# Mutating a nanobody against MotB

The target is the flagellar motor protein MotB from Bacteroidota.

Target sequence: MQDTKLLFFFFLTGSMFTLQAQKMNAPSSQADKPIDIIKVYEMVVAEGYESSQIFETLATENFYLSNFEEAKKWFEKLFALNPNPEPLAYYRYAKSLEALKDLEKANQYLALYNSKLNK

Starting nanobody, numbered sequentially: QVQLVESGGGLVQAGGSLRLSCGASGTISSLYWVGWYRQASGKQRELVASITFHGFTYYADSVKGRFTISRDNAKNTVYLQMNSLKPEDTAVYYCKAAVPRDGIEYDYWGQGTQVTVSS

Modelled complex:
Amino acid sequence: MQDTKLLFFFFLTGSMFTLQAQKMNAPSSQADKPIDIIKVYEMVVAEGYESSQIFETLATENFYLSNFEEAKKWFEKLFALNPNPEPLAYYRYAKSLEALKDLEKANQYLALYNSKLNK
Amino acid sequence: QVQLVESGGGLVQAGGSLRLSCGASGTISSLYWVGWYRQASGKQRELVASITFHGFTYYADSVKGRFTISRDNAKNTVYLQMNSLKPEDTAVYYCKAAVPRDGIEYDYWGQGTQVTVSS
Repeated sequence: MQDTKLLFFFFLTGSMFTLQAQKMNAPSSQADKPIDIIKVYEMVVAEGYESSQIFETLATENFYLSNFEEAKKWFEKLFALNPNPEPLAYYRYAKSLEALKDLEKANQYLALYNSKLNK
Repeated sequence: QVQLVESGGGLVQAGGSLRLSCGASGTISSLYWVGWYRQASGKQRELVASITFHGFTYYADSVKGRFTISRDNAKNTVYLQMNSLKPEDTAVYYCKAAVPRDGIEYDYWGQGTQVTVSS
């Protein structure tokens, strides 16, 4: 697992570690330019790094952006790596499927969400 | 309970600028997703901009390049900077926030703030 702690620490602190990983959001003339965490995580995954936290973050951010095909992709990678993520992952996956018109699978995962919500 | 309060609306000449704020009070939970909606008289409410917890943004085509959404997570506040305002931007502007808590996602709406752009 490459640099999960570094990327996670960078994200949590919002600090200079992206600058030390080079080229990530360090343009010369723009102070305060926001870090594009989706692009950073996608680069890390493209280099072969797998983390349930990274997949969950990518899925959740894309879900809230209404990028439902992308959200579906990342939720499926999340479930393949972590068979029992937080209950809201099931809910957001189901709603992504609903938006993509896969209503049968959406209802299946909504039922799973409700079962996990009760504990 | 989370309570959302919009501010910063008002009357402005075409070409002018306004900055809206959406502040959360009550519960300490972070605002995970915040969207600004607007509703012109006789029209349906439409999403014009949104921002995720990690700062990813969406803009409707009608406002791209003129509106900028930003957030200050320490203050639980989201801002909508509206530049180059047009009479067509006249509407009541509402903020909506998704607040996850104990495996449940709660949605909250603000009361709205009027924006009027005169010719």

All structures and outcomes here are computed predictions, not laboratory measurements.

## G55D/F56M/Y58N/E105Y

Does G55D/F56M/Y58N/E105Y weaken binding? Yes, the prediction is far weaker, with no reliable pose. In the starting binder, F56 in CDR2 rests against target D36, I37, I38 and L65, while E105 in CDR3 hydrogen-bonds to target Y64 and pairs with R92. Binder G55 and Y58 contribute little. Tyrosine cannot keep the salt bridge, but four simultaneous changes obscure the cause.

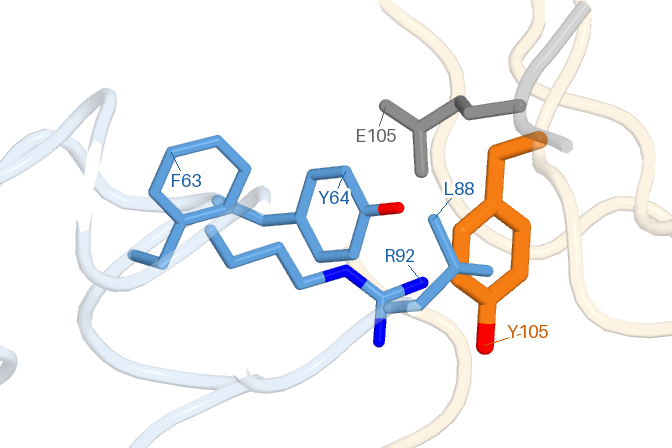
E105Y on the baseline pose near target Y64, L88 and R92, with the old side chain gray, the new one orange and target residues blue. Dashes in these pictures mark polar contacts in a single prediction; the text counts only contacts that most of the models share.

## W33Q/I104P

What is the net effect of W33Q/I104P? A large predicted loss. Binder W33, in CDR1, lies against target Y64 and hydrogen-bonds to its backbone, and binder I104 touches target L117. The mutant has no convincing placement, perhaps because glutamine lacks the broad ring or proline constrains CDR3.

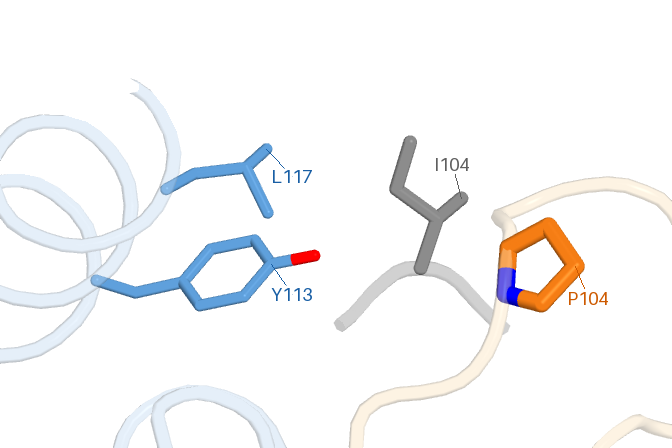
I104P on the baseline pose near target Y113 and L117.

## F56S

Is F56S a neutral change? No, it is predicted to be highly beneficial, and it becomes the baseline. Serine gives up phenylalanine's packing on target D36, I37 and I38, keeps L65 and adds a hydrogen bond to E61. Binder I104 also leaves target L117. The hydroxyl plausibly suits the acidic E61, though the contacts alone hardly explain so large a gain.

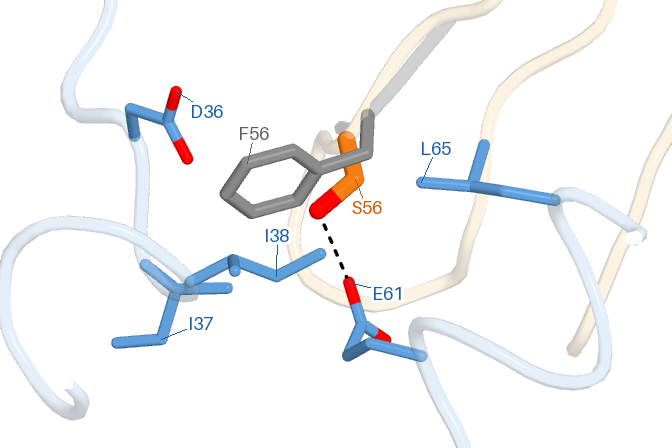
F56S near target D36, I37, I38, E61 and L65.

## F53L/E105P

Say we engineer F53L/E105P into the binder: gain, loss or no real change? A large predicted loss, without a dependable pose. Binder F53 only grazes target E61, whereas E105 packs against and hydrogen-bonds to target Y64. Proline cannot make that side-chain bond, which may matter in this background.

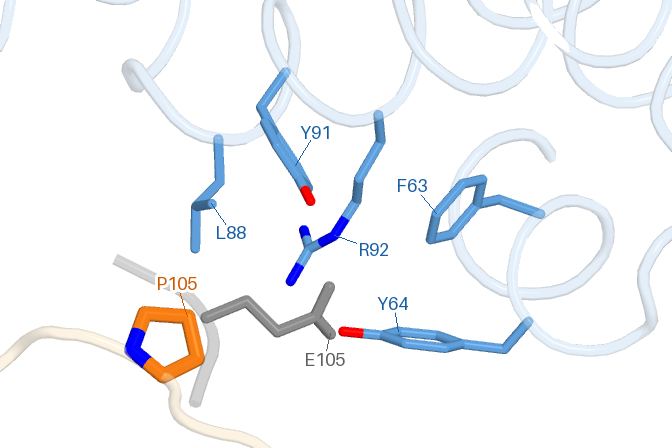
E105P on the baseline pose near target Y64, L88, Y91 and R92.

## Y32R/T52P/S56Q/T57A

Is Y32R/T52P/S56Q/T57A a stronger binder than the baseline, or a weaker one? Much weaker in the model, which cannot place it confidently. Binder Y32 had leaned on target Y64, and binder T57 had brushed L65. The hydroxyls of binder T52 and S56 both bonded to target E61, so losing them together is one possible cause.

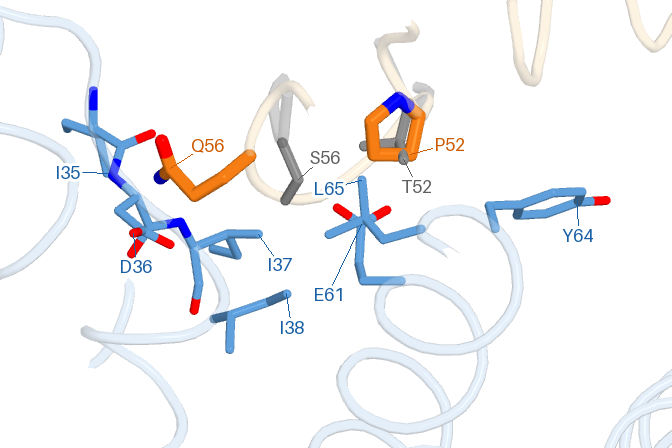
S56Q and T52P on the baseline pose near target I37, E61, Y64 and L65.

## Y32S/E105L

Does Y32S/E105L weaken binding? Yes, sharply, according to the prediction, and no clear pose emerges. Both original residues touch target Y64. Serine removes a packing ring and leucine removes a hydrogen bond, so the pair may leave that tyrosine poorly held.

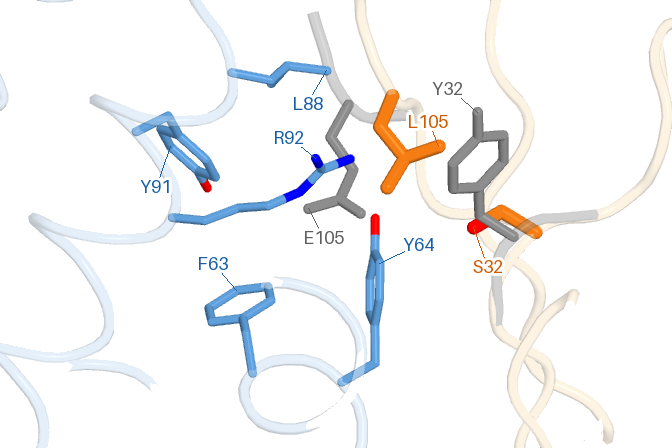
E105L and Y32S on the baseline pose near target Y64, L88 and R92.

## P100V

What does P100V do to binding overall? No net effect is predicted, so the baseline stays. In CDR3, proline skims target L88 and R92, while valine packs properly against L88. The pose moves and binder H54 gains a backbone hydrogen bond to target E61, yet the added contacts bring no evident advantage.

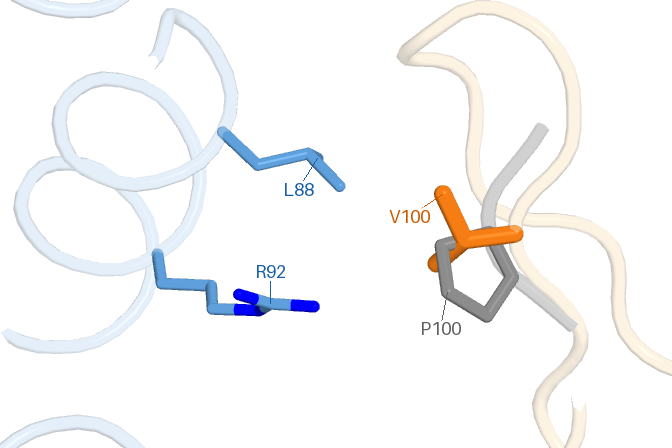
P100V near target L88 and R92.

## W33L/S56Y

Is W33L/S56Y neutral for binding? No, it is predicted to be detrimental. Leucine still touches target Y64 but loses tryptophan's bond to its backbone. Binder Y56 trades the bond to target E61 for hydrogen bonds to D36 and the backbone of I37 and I38, packing on all three and on L65.

In the altered pose, binder I104 and E105 reach target L117 and L88 respectively, while binder T52 stops packing on E61. The tyrosine looks well accommodated, so leucine may be the liability, but this pair cannot establish that.

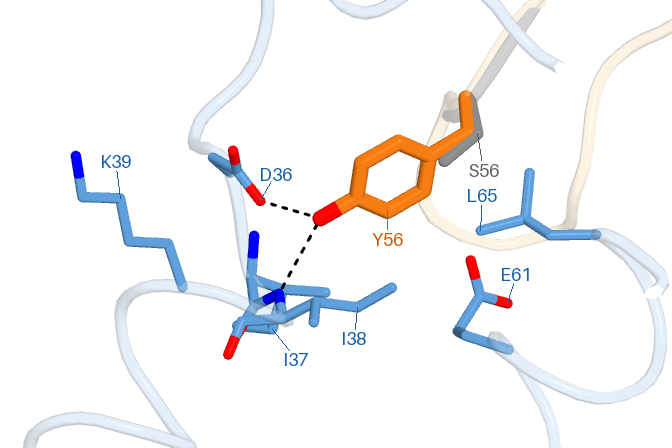
S56Y near target D36, I37, I38, E61 and L65, with the old binder overlaid on the new pose.

## S50D/P100G

Suppose we introduce S50D/P100G: gain, loss or no change? A heavy predicted loss, with no trustworthy pose. Binder S50 only grazes target L65, as P100 does L88 and R92, so lost contacts explain little. A charge beside leucine could be costly, as could a more flexible CDR3.

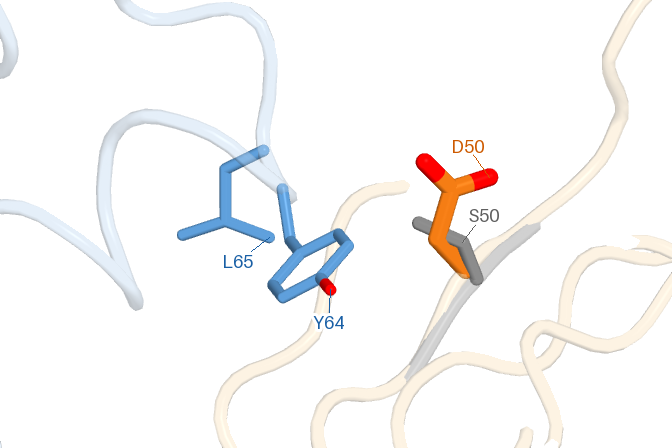
S50D on the baseline pose near target Y64 and L65.

## H54F/Y58K

Which describes H54F/Y58K better, stronger or weaker? Stronger, by prediction, and both CDR2 mutations join the baseline. Phenylalanine keeps histidine's contacts with target I37, T57 and E61, offering the isoleucine a more hydrophobic partner. Lysine hydrogen-bonds to the backbone of target L65, a residue tyrosine scarcely reached. Binder I104 also regains target L117. Either mutation could be responsible.

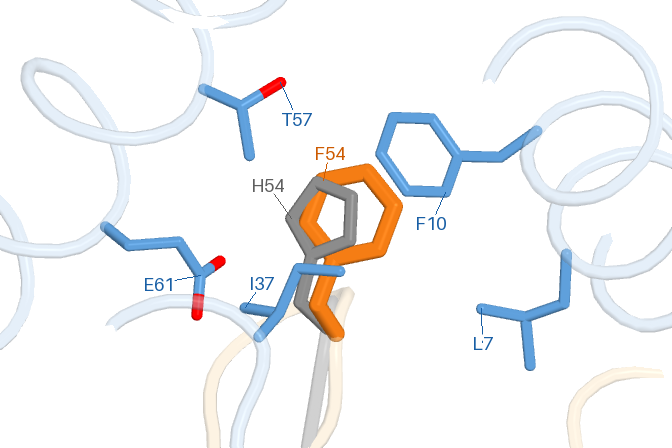
H54F near target I37, T57 and E61, with the old binder overlaid on the new pose.

## F54D/K58Y

Does F54D/K58Y weaken binding? Yes, it is modelled as far weaker and lacks a reliable pose. Restoring binder Y58 removes lysine's bond to the backbone of target L65, but earlier baselines docked with that tyrosine. Aspartate is therefore the likelier culprit, replacing a ring with negative charge beside target I37 and E61.

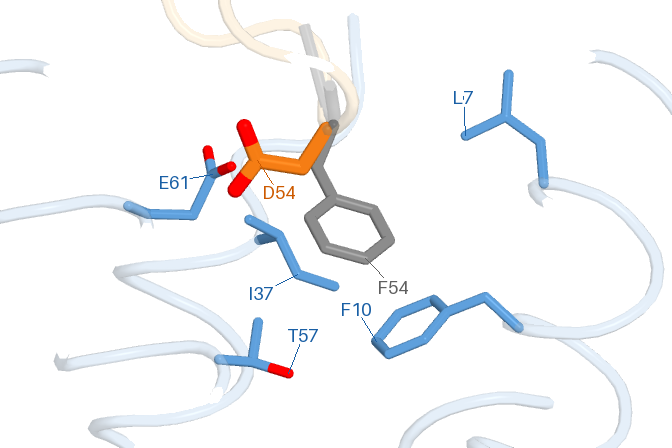
F54D on the baseline pose near target I37, T57 and E61.

## S30R/T52H

What is the net effect of S30R/T52H? A large computed loss, leaving the placement uncertain. Binder S30, in CDR1, has no lasting target contact, while T52 hydrogen-bonds to target E61 and nestles against L65. Histidine may fit that space poorly, although the arginine cannot be ruled out.

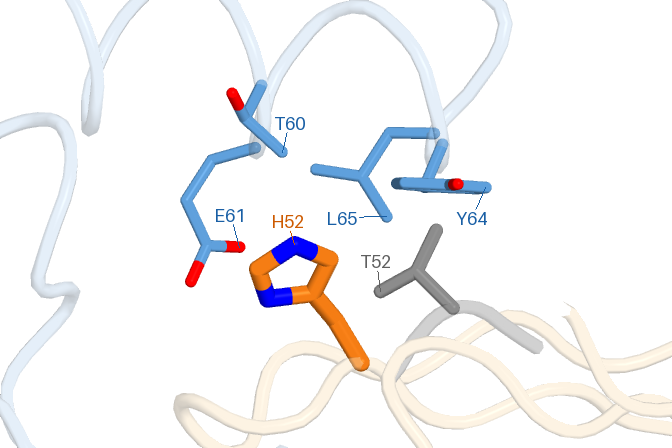
T52H near target T60, E61, Y64 and L65.

## I28T/W33E/F53S/G103D

Is I28T/W33E/F53S/G103D a neutral change? No, the prediction is weaker binding. Binder position 28 stays off the target, and 53 still only brushes target E61. Binder E33 touches target Y64, though without a ring. In CDR3, D103 keeps glycine's backbone bond to target Y113 and adds packing on P87, but nears the like-charged E86. The pose shifts, bringing binder Y32 against target R92. Losing tryptophan is one plausible cause among several.

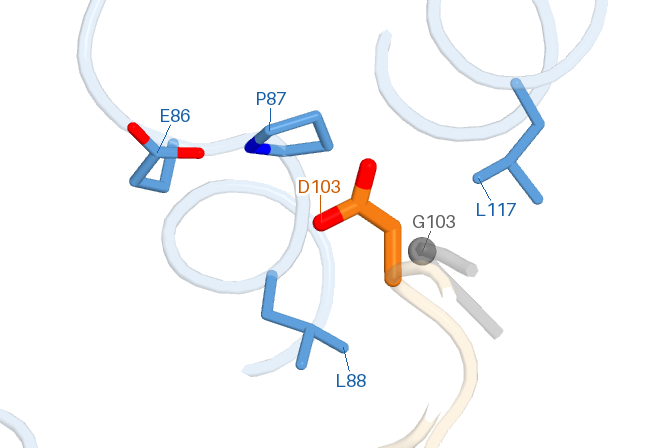
G103D near target E86, P87, L88 and L117.

## F53S/E105S

Say we build F53S/E105S: gain, loss or no real change? A large predicted loss, in a changed pose. Binder position 53 remains marginal to target E61. In this baseline, binder E105 packs against and bonds to target Y64 and forms a salt bridge with R92, whereas serine merely grazes Y64 and L88. Giving up those contacts without replacement probably hurts.

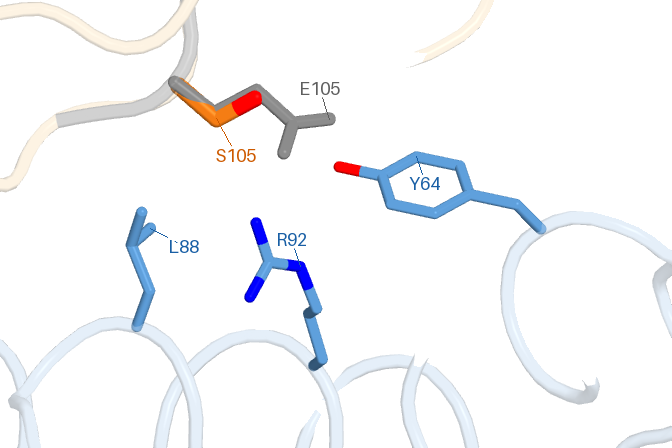
E105S near target Y64, L88 and R92.

## W33L

Does W33L make a stronger binder or a weaker one? A weaker one, the model says. Both side chains pack against target Y64, but the pose moves with leucine. This isolated change suggests that tryptophan's broad, flat ring supports the tyrosine better, and it may also explain the W33L/S56Y result.

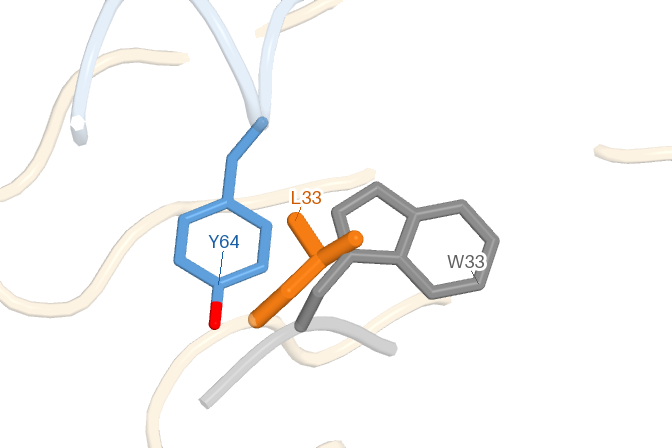
W33L beside target Y64.

## I28Q/Y32W/T52Y/E105W

Does I28Q/Y32W/T52Y/E105W weaken binding? Yes, severely in the prediction, which finds no convincing pose. Binder I28 has no steady partner, but Y32 rests on target T60 and Y64, T52 bonds to E61, and E105 engages Y64 and R92. Three larger aromatics may crowd this surface while sacrificing its polar contacts.

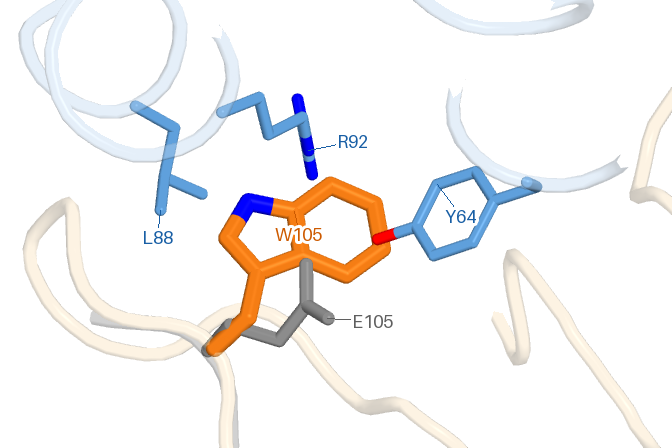
E105W on the baseline pose near target Y64, L88 and R92.

## L31M/G103S

How does binding change overall with L31M/G103S? A net gain is predicted, and the pair enters the baseline. Binder position 31, in CDR1, makes no lasting contact before or after. Serine keeps glycine's backbone bond to target Y113 and adds packing on P87. As the pose adjusts, binder T52 reaches target Y64 and I104 leaves L117. Serine offers the more direct explanation, though methionine could act indirectly.

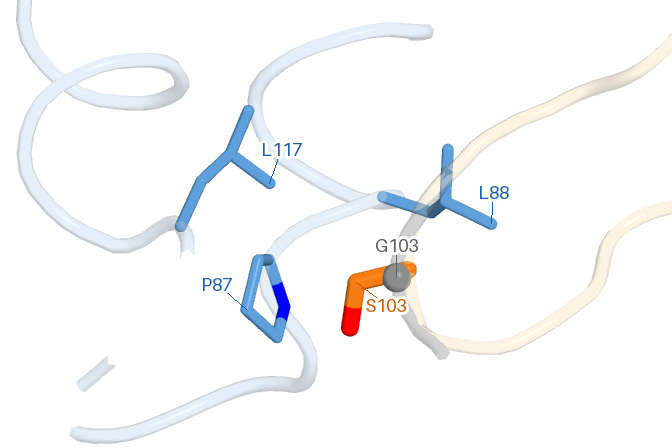
G103S near target P87, L88 and L117.

## S103E

Is S103E neutral for binding? Yes, it is predicted to be about neutral, and serine stays. Glutamate preserves the contact with target P87 and the backbone bond to Y113. It adds a hydrogen bond to the backbone of target L88 but approaches the acidic E86, and these effects may cancel.

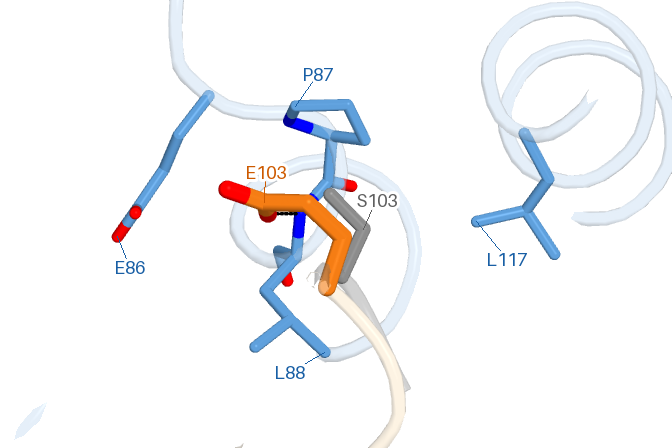
S103E near target E86, P87 and L88, with the old binder overlaid on the new pose.

## F53L/S56Y/T57Y/E105P

Suppose we make F53L/S56Y/T57Y/E105P: gain, loss or no change? A predicted gain, and all four mutations are kept. Binder Y56 again exchanges the bond to target E61 for hydrogen bonds to D36 and the backbone of I37 and I38, packing on those three and L65. In the shifted pose, binder P105 gives up target Y64 and R92 for nonpolar contact with L88 and Y91. Binder L53 still skims target E61, and binder position 57 goes from grazing target L65 to grazing K33.

F53L/E105P fared badly in an earlier baseline, so its effect evidently depends on the surrounding sequence. No single mutation can claim this gain.

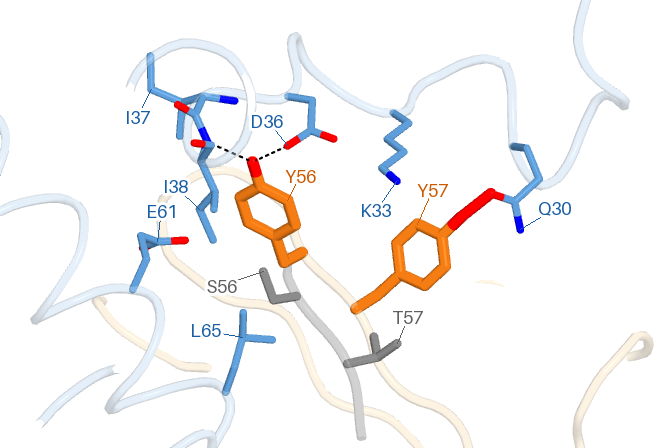
S56Y and T57Y near target K33, D36, I37, I38, E61 and L65.

## What MotB wants from a binder

That last mutant is the best design overall, with a confidently modelled interface and far stronger predicted binding than the start.

Final sequence: QVQLVESGGGLVQAGGSLRLSCGASGTISSMYWVGWYRQASGKQRELVASITLFGYYKYADSVKGRFTISRDNAKNTVYLQMNSLKPEDTAVYYCKAAVPRDSIPYDYWGQGTQVTVSS

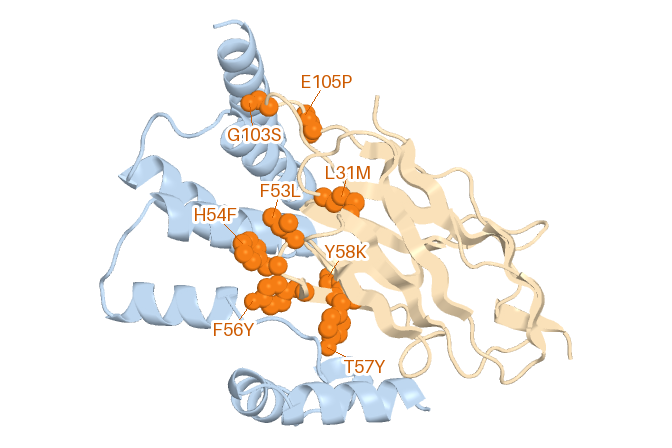
The final complex, with the target pale blue, the binder pale orange and side chains that differ from the start as orange spheres.

The predictions favor surrounding target Y64 with binder Y32, W33, T52 and A98, with the clearest evidence for tryptophan at 33. In CDR2, they favor a small hydroxyl at 52 for target E61, a hydrophobic ring at 54 against I37, and lysine at 58 reaching the backbone of L65. Binder position 56 does well with a hydroxyl, either serine bonding to target E61 or, in the final combination, tyrosine engaging D36, I37 and I38.

In CDR3, binder position 103 bonds to target Y113 through its backbone, and serine and glutamate serve about equally there. Proline or valine at 100 can meet target L88. Position 105 appears to need substantial contacts, whether from glutamate with target Y64 and R92 or, in a suitable background, proline with L88 and Y91.

The predictions argue against shrinking binder W33. Less certainly, since these changes came with others, they disfavor aspartate at 50 or 54, proline or bulky rings at 52, replacing Y32, and serine at 105.